# Side-chain replacements in a nanobody designed against a RelE/ParE family toxin

The target is a type II toxin-antitoxin system RelE/ParE family toxin from Burkholderiales, or possibly one domain of it.

Target sequence: MRRFAVSVLPEAEADIREAFLWYRERSPLAADGFRSEVSEAIDDLAESAGVWPRDEDDVYRRVLRRFPYTIHYELAESVVNVLAVAHHSRRPGFWRDR

Starting nanobody, numbered sequentially along the chain: EVQLVESGGGLVQPGGSLRLSCAASGYPVSDLAMGWYRQAPGKGREFVAAISWSGSTRYADSVKGRFTISRDNSKNTVYLQMNSLRAEDTAVYYCAALKPGPPLIEYWGQGTQVTVSS

Modelled complex:
């Protein structure tokens, strides 16, 4: 049974779409792999959101296994809000300014 | 180093079937995203089918319902079952693999010819 309700904020959906299109332009195989791994990682947060590391502002992070991206999310009252899906080269915390 | 070798191409009549194989070496297919692409003479390379690390599949609209991609980890091989073949399916079929990174590395086979003709 799912322990958490998972919501993906519009900005994080845009992050995913931007990365997907970037990969698709270069390698459709990589684009499909990225989409699959991100979707599975986000869906898994319904069971696992509380187990991943969090920072001093209580923002959690889940690092993807096969791509240099991290899912940043907040967890409150059994609700997960995915804030960003960020390439590791992006400035830490960039999602706070948007 | 990942190496990919395609086999199973050939000449087939419209409506016929073929199964392509892509034998991988140097890395387990269970840790590769794998796909099939094709290129007809004078045209660009086009996507046909893919299977993700988790086993999820995706197909080009032109082949949905006719082609099936599958993976056999014990034989380190990916297959493309092609049914109800049409003349427009005539192409060189390439197997591709993505090894996770950093860096992500893409590997290609040398291709196998599929010809659909009366």
């Amino acid at each position: 049974m799912r322990r958490f309700a998972v919501s993906v904020l519009p900005e994080a959906e845009a992050d995913i779409r931007e990365a997907f299109l970037w990969y698709r332009e270069r390698s459709p195989l990589a684009a499909d792999g990225f989409r699959s791994e991100v979707s599975e990682a986000i869906d898994d947060l319904a069971e696992s959101a509380g187990v991943w590391p969090r920072d001093e502002d209580d923002v959690y992070r889940r690092v993807l296994r096969r791509f240099p991206y991290t899912i940043h999310y907040e967890l409150a009252e059994s609700v997960v809000n995915v804030l960003a899906v960020a390439h590791h080269s992006r400035r830490p915390g960039f999602w706070r300014d948007r | 180093e990942v190496q990919l070798v395609e086999s199973g191409g050939g000449l087939v009549q419209p409506g016929g079937s073929l199964r392509l194989s892509c034998a991988a070496s140097g890395y387990p297919v269970s840790d590769l995203a794998m796909g099939w692409y094709r290129q007809a003479p004078g045209k660009g390379r086009e996507f046909v089918a893919a299977i993700s690390w988790s086993g999820s599949t995706r197909y080009a609209d032109s082949v949905k319902g006719r082609f099936t991609i599958s993976r056999d980890n014990s034989k380190n091989t990916v297959y493309l079952q092609m049914n109800s073949l049409r003349a427009e399916d005539t192409a060189v079929y390439y197997c591709a693999a993505l090894k996770p990174g950093p860096p992500l590395i893409e590997y290609w086979g040398q291709g196998t010819q599929v010809t659909v003709s009366s």

All structures here are computed, so every effect on binding is a prediction rather than a measurement.

## Trial 1. M34E, G35L and W53Y

The M34E/G35L/W53Y mutant is predicted to bind the target less avidly than its parent, the starting design. Neither molecule settles reliably on the target, so contacts cannot explain the difference. Positions 34 and 35 of CDR1 lie close to the nanobody's core, where added charge or bulk may be hard to accommodate, but neither effect can be separated from the CDR2 replacement. The parent is kept.

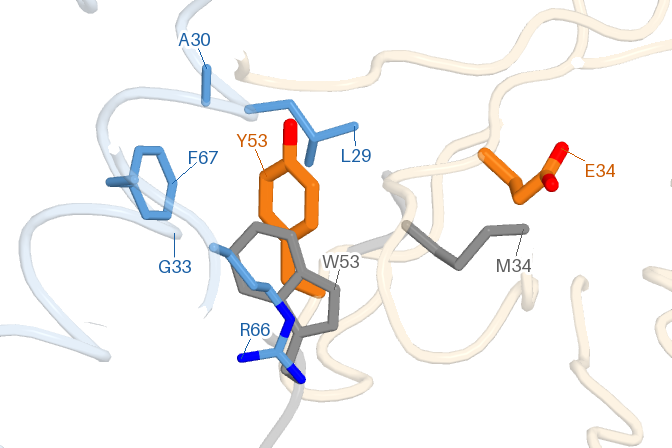
W53Y and M34E with target Leu29, Ala30, Gly33, Arg66 and Phe67; in the close-ups, old side chains are gray, new ones orange and target residues blue. Throughout, dashed lines are the polar contacts of just the one model drawn; some don't hold up in repeat predictions, and the text doesn't count them.

## Trial 2. R58S

In a word, the predicted effect of R58S is neutral. A long, positively charged CDR2 side chain gives way to a short hydroxyl, yet the binder's placement remains uncertain with either residue. The replacement is not adopted.

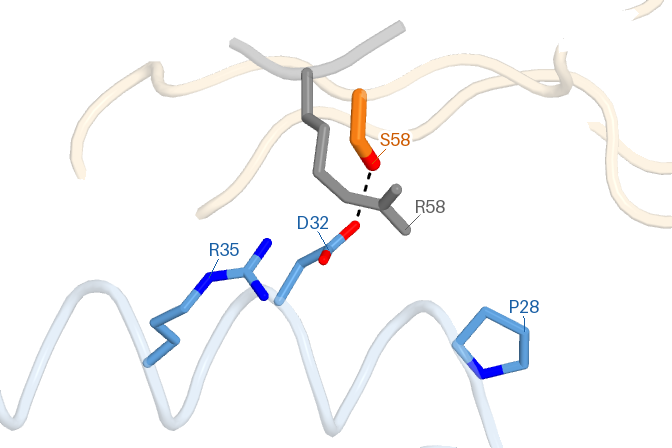
R58S with target Pro28, Asp32 and Arg35.

## Trial 3. A33W, R58K and L98W

With A33W, R58K and L98W, the binder is expected to grip the target worse. Position 58 stays positive, while CDR1 and CDR3 each receive a large indole ring. Crowding is conceivable, although there are no dependable contacts before or after to test that idea. The starting design remains the parent.

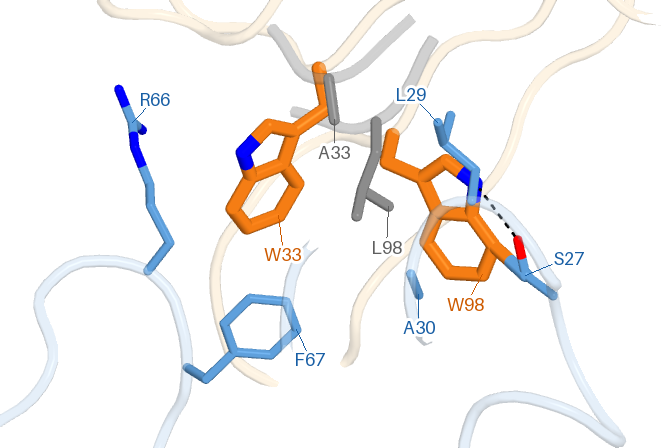
L98W and A33W with target Ser27, Leu29, Ala30, Arg66 and Phe67.

## Trial 4. W53F, S54R and L104F

The W53F/S54R/L104F mutant should, by prediction, bind less avidly than the parent. CDR2 loses the hydrogen-bond donor of its tryptophan and gains a positive charge, while CDR3 gains an aromatic ring. No well-defined complex emerges, leaving the cause unresolved, and all three replacements are dropped.

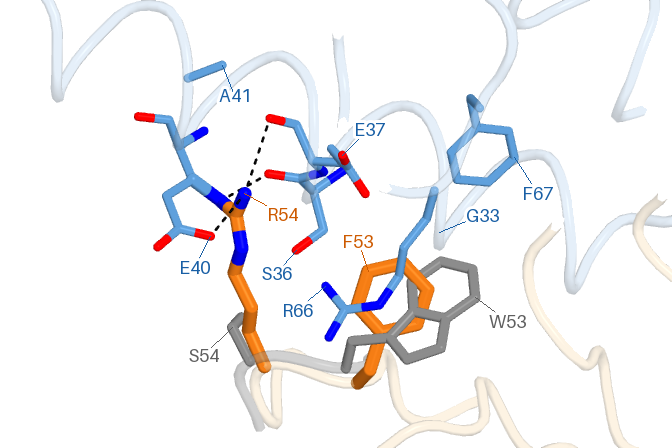
W53F and S54R with target Gly33, Ser36, Glu37, Glu40 and Arg66.

## Trial 5. S52Y, W53F and G101L

The computed verdict on S52Y, W53F and G101L together is worse. Two small residues, Ser52 in CDR2 and Gly101 in CDR3, become bulky, and losing the glycine may also restrict its loop. The binder still has no settled position from which to read an explanation. The parent is unchanged.

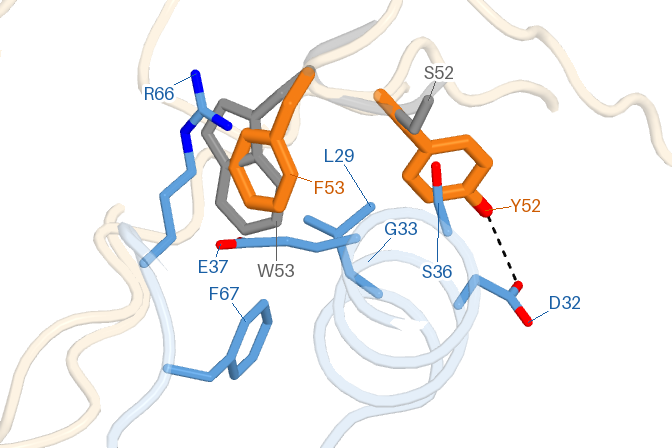
W53F and S52Y with target Leu29, Asp32, Gly33, Ser36 and Arg66.

## Trial 6. A33V and I105K

With A33V and I105K, the binder is predicted to grip the target better. A defined complex now appears, in which Val33 of CDR1 rests against Leu29 on a target helix. Valine offers more hydrophobic surface than alanine while staying compact, which plausibly suits that leucine.

Lys105 in CDR3 makes no persistent contact with the target. It could still help indirectly, by replacing a hydrophobic side chain with one that favors water, so the gain belongs to the pair. Both replacements are carried into the new parent.

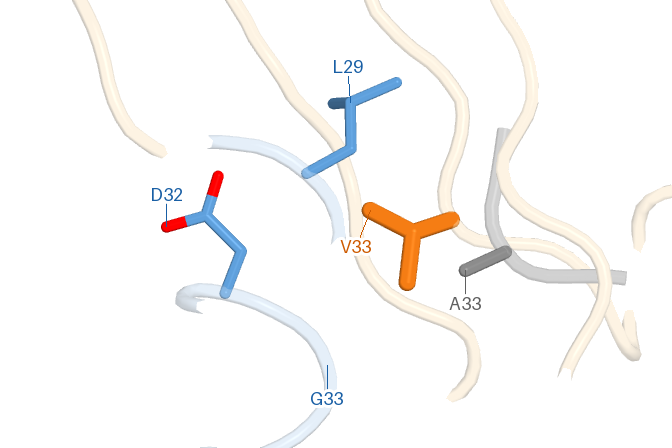
A33V with target Leu29, Asp32 and Gly33.

## Trial 7. S52Y

The S52Y mutant is expected to bind far less avidly than the parent. Ser52 in CDR2 only grazes target Ser36, but with tyrosine in its place the binder no longer docks reliably. Because this replacement is made alone, the loss can be assigned to it. The likely reason is that a phenol ring does not fit where the serine sits close to the target helix. Ser52 stays.

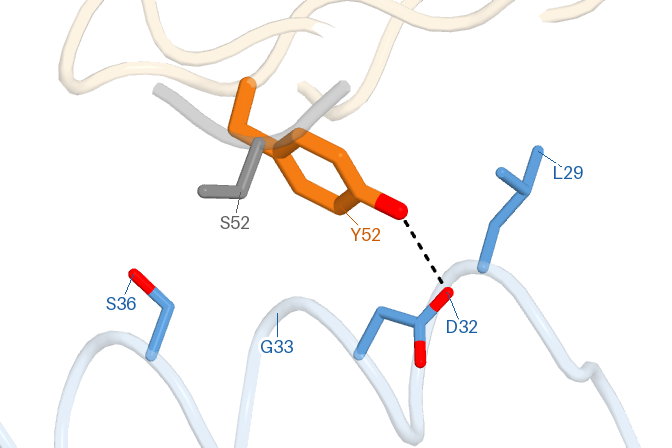
S52Y with target Leu29, Asp32, Gly33 and Ser36.

## Trial 8. G35D and A96Y

Taken together, G35D and A96Y are predicted to be much worse. In the parent, Gly35 of CDR1 and Ala96 of CDR3 both lie at the edge of contact with target Leu29, and in the variant the defined complex is lost. These very small residues may leave room for the leucine, which would then face a carboxylate and a bulky ring. Either could be responsible, and neither is kept.

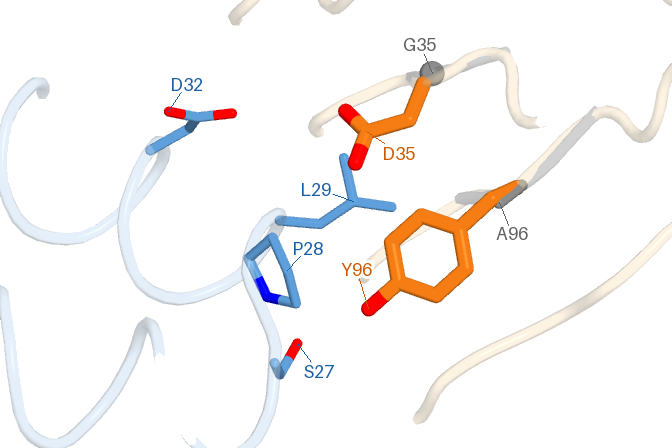
A96Y and G35D, with the variant laid onto the parent's pose, beside target Ser27, Pro28, Leu29 and Asp32.

## Trial 9. S54D, P100S and L104F

With S54D, P100S and L104F, the modelled grip on the target is worse. Each replaced residue has a partner in the parent: Ser54 of CDR2 hydrogen-bonds to target Ser36, while Pro100 and Leu104 of CDR3 lie against Arg66 and Phe67 in a target loop. The variant's position is too uncertain to assign new contacts. Losing proline may loosen CDR3, and aspartate may be unwelcome near an acidic target helix, but the effects are not separable. The parent stands.

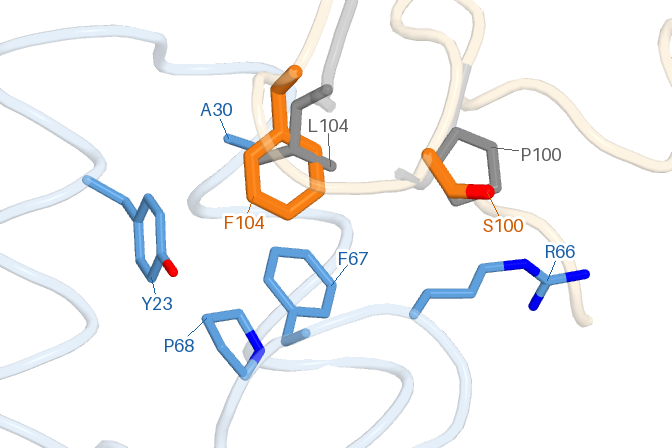
L104F and P100S with target Tyr23, Ala30, Arg66, Phe67 and Pro68.

## Trial 10. R58S

The R58S mutant is predicted to bind far more avidly than the current parent. Arg58 lies against target Asp32 and forms a salt bridge with it, whereas Ser58 makes a hydrogen bond to the same residue. Elsewhere, framework residues Tyr37 and Phe47 come to rest on target Pro28, and the binder's Trp53 meets target Ser36, which loses its hydrogen bond from Ser54.

The shorter side chain may let the binder seat more closely, a benefit that outweighs the salt bridge. The same replacement is neutral in trial 2, so it appears to need the background supplied by A33V and I105K. Ser58 is carried forward.

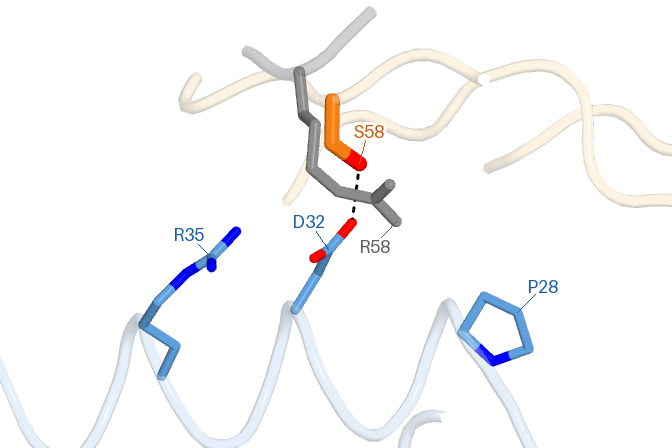
R58S with target Pro28, Asp32 and Arg35.

## Trial 11. E106L

Summed up in a word, the prediction for E106L is worse. Glu106 of CDR3 hydrogen-bonds to Ser27 in a target loop. Leucine cannot make that bond and only brushes target Leu29, so in this arrangement a polar contact seems to be surrendered for little hydrophobic return. The binder's Ser54 regains its bond to target Ser36, evidently without making up the difference. The parent is retained.

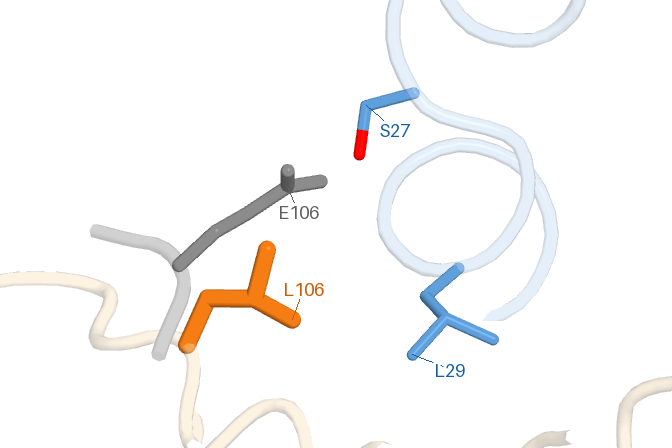
E106L with target Ser27 and Leu29.

## Trial 12. L98V and E106L

With L98V and E106L, the binder is expected to grip the target far worse. Val98 in CDR3 touches target Leu29 and Ala30, as Leu98 does, but Leu106 gives up the bond to target Ser27 and finds no stable partner. The binder's Phe47 and Ala50 gain contact with Leu29, and the target's Ser36 again exchanges contact with Trp53 for a bond from Ser54.

The loss exceeds that of E106L alone, suggesting that shortening residue 98 adds a cost in this background, although the contacts do not show why. Both replacements are discarded.

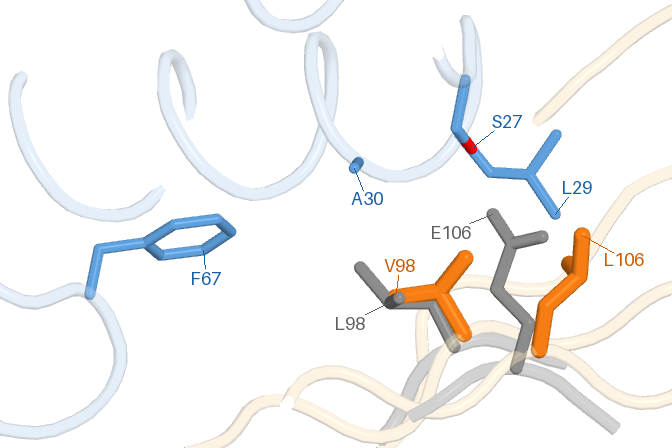
L98V and E106L with target Ser27, Leu29, Ala30 and Phe67.

## Trial 13. V33S and P102S

The V33S/P102S mutant is computed to bind much less avidly than the parent, and it loses its defined position on the target. Serine is a polar substitute for the valine that covers target Leu29. Pro102 makes only glancing contact with target Arg65 and Arg66, though it may help shape CDR3. A role for position 33 would agree with trial 6, but neither trial isolates it. The parent is kept.

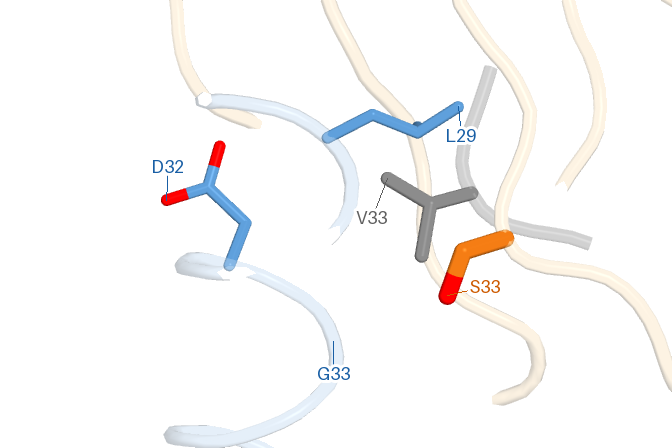
V33S with target Leu29, Asp32 and Gly33.

## Trial 14. A50V and W53Y

The predicted outcome of A50V with W53Y is far worse. Trp53 in CDR2 spreads across Gly33, Ser36 and Glu37 of the target helix, reaches target Arg66 and hydrogen-bonds to Glu40. Tyrosine has a smaller ring and holds its donor in a different place, so it may not reproduce this fit. Valine also adds bulk where Ala50 just skims target Leu29 and Asp32. The variant has no reliable docking, and neither replacement is adopted.

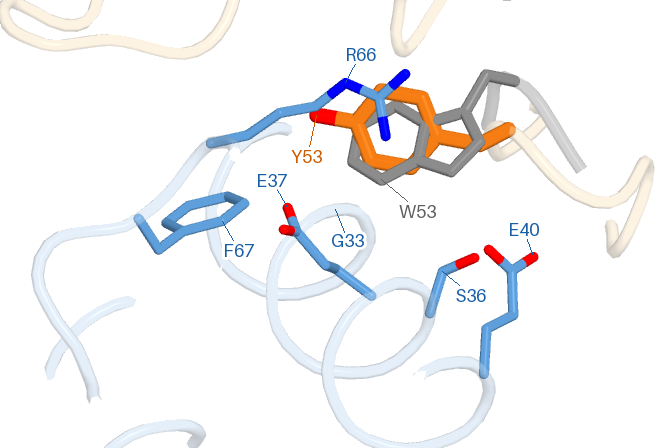
W53Y with target Gly33, Ser36, Glu37, Glu40 and Arg66.

## Trial 15. S58K and E106S

With S58K and E106S, the predicted grip is far worse. The parent's Ser58 and Glu106 hydrogen-bond to target Asp32 and Ser27, respectively, while the variant has no trustworthy placement. Lysine complements the charge of Asp32 but restores a long side chain like the arginine removed in trial 10, again suggesting that length matters more than charge here. Shortening residue 106 may contribute as well. The parent is unchanged.

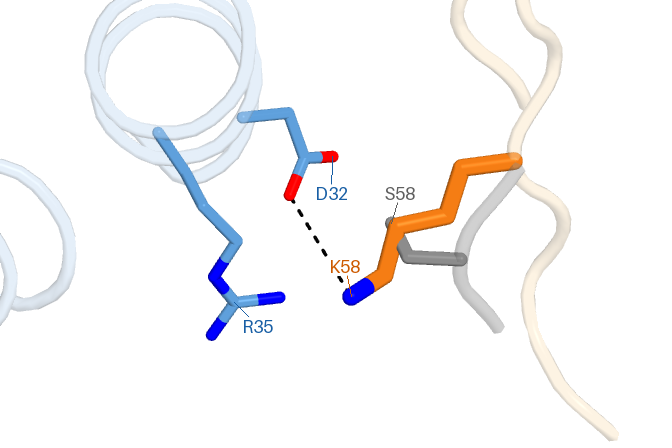
S58K with target Asp32 and Arg35.

## Trial 16. W53E and S54Q

The W53E/S54Q mutant is expected to bind far less avidly than the parent, with no stable arrangement on the target. Glutamate removes the broad ring of Trp53 and its donor to target Glu40, and it would bring negative charge toward both Glu37 and Glu40. Ser54 only skirts target Ser36 and Glu40, so position 53 is the likelier cause, though this is an inference. Both parental residues stay.

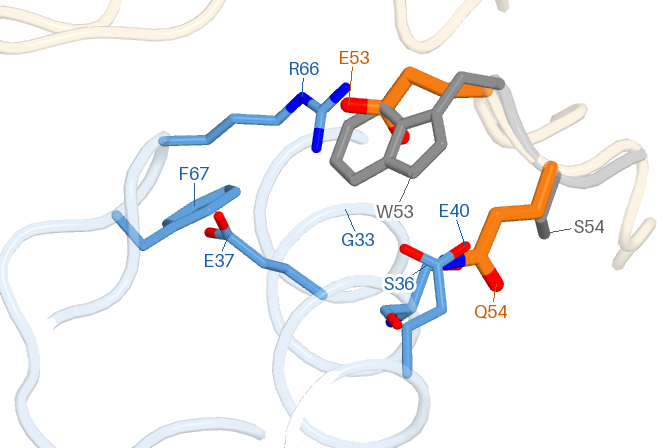
W53E and S54Q, with the variant laid onto the parent's pose, beside target Gly33, Ser36, Glu37, Glu40 and Arg66.

## Trial 17. S58N, P102E and E106L

In a word, S58N, P102E and E106L together are predicted to be better. Asn58 keeps the hydrogen bond to target Asp32 and also lies snugly against it. Leu106 gives up the bond to target Ser27 but now makes a full hydrophobic contact with Leu29. Glu102 only grazes target Arg66. The new salt bridges to Arg65 and Arg66 come instead from the binder's unchanged Asp31, which also gains a backbone hydrogen bond to Arg66.

Meanwhile, the binder's Tyr37 leaves target Pro28 and its Leu104 leaves target Phe67, suggesting a shift in seating. That shift may explain why E106L, unfavorable alone, is accommodated here. No single replacement can be credited, and all three enter the new parent.

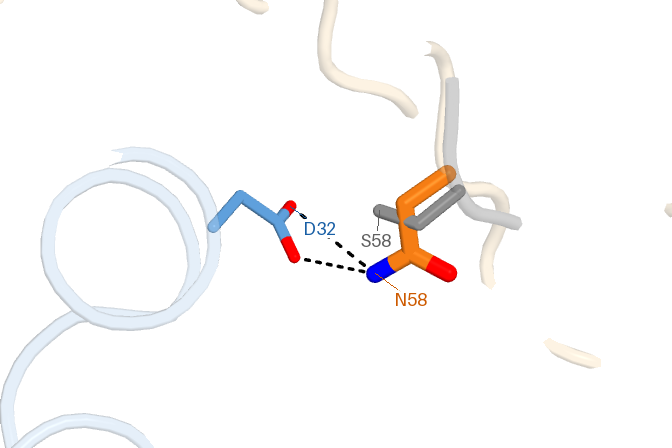
S58N with target Asp32.

## Trial 18. L98V

With L98V, the binder is predicted to grip the target about the same. Leu98 lies against target Ala30, whereas Val98 lies against the neighboring Leu29, so one hydrophobic contact replaces another. The contrast with trial 12 suggests that the cost of a shorter side chain depends on the surrounding residues. Leu98 is retained.

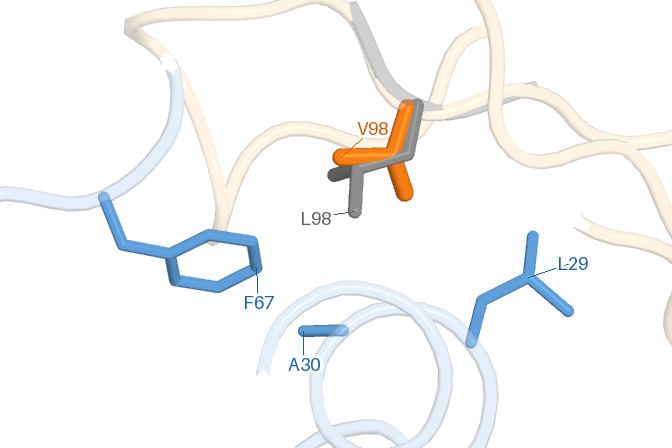
L98V with target Leu29, Ala30 and Phe67.

## The resulting design and the target's preferences

The best design is that of trial 17, which differs from the start by A33V, R58N, P102E, I105K and E106L. It is predicted to bind far better than the starting nanobody, through a confidently modelled interface.

Final sequence: EVQLVESGGGLVQPGGSLRLSCAASGYPVSDLVMGWYRQAPGKGREFVAAISWSGSTNYADSVKGRFTISRDNSKNTVYLQMNSLRAEDTAVYYCAALKPGEPLKLYWGQGTQVTVSS

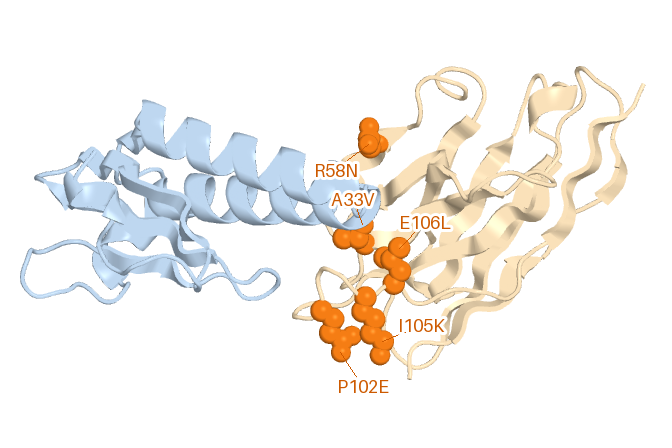
The whole final complex, with the target in pale blue, the binder in pale orange and side chains that differ from the start as orange spheres.

The predictions favor a hydrophobic surround for target Leu29, supplied by the binder's Val33, Tyr37, Phe47 and Leu106. Phe47 also covers target Pro28, Leu98 meets Ala30, and Leu104 rests on Trp22 and Tyr23. Leucine at 106 is favored only alongside Asn58 and Glu102, and in that setting valine serves about as well as leucine at 98.

Along the target's acidic helix, the models favor tryptophan at binder position 53, spanning Gly33 to Glu40 and donating a hydrogen bond, and a short, neutral polar residue at 58 to engage Asp32. The target's basic loop is met by the carboxylate of Asp31 and by CDR3, where Pro100 lies against Arg65 and Arg66, the Gly101 backbone bonds to that of Arg66, and Pro103 contacts Phe67.

The predictions disfavor tyrosine at binder position 52 and, once the binder is seated, arginine at 58. On the weaker evidence of combined replacements, they also argue against lysine at 58, bulk or charge at 35, larger residues at 50 and 96, serine or tryptophan at 33, and giving up Trp53.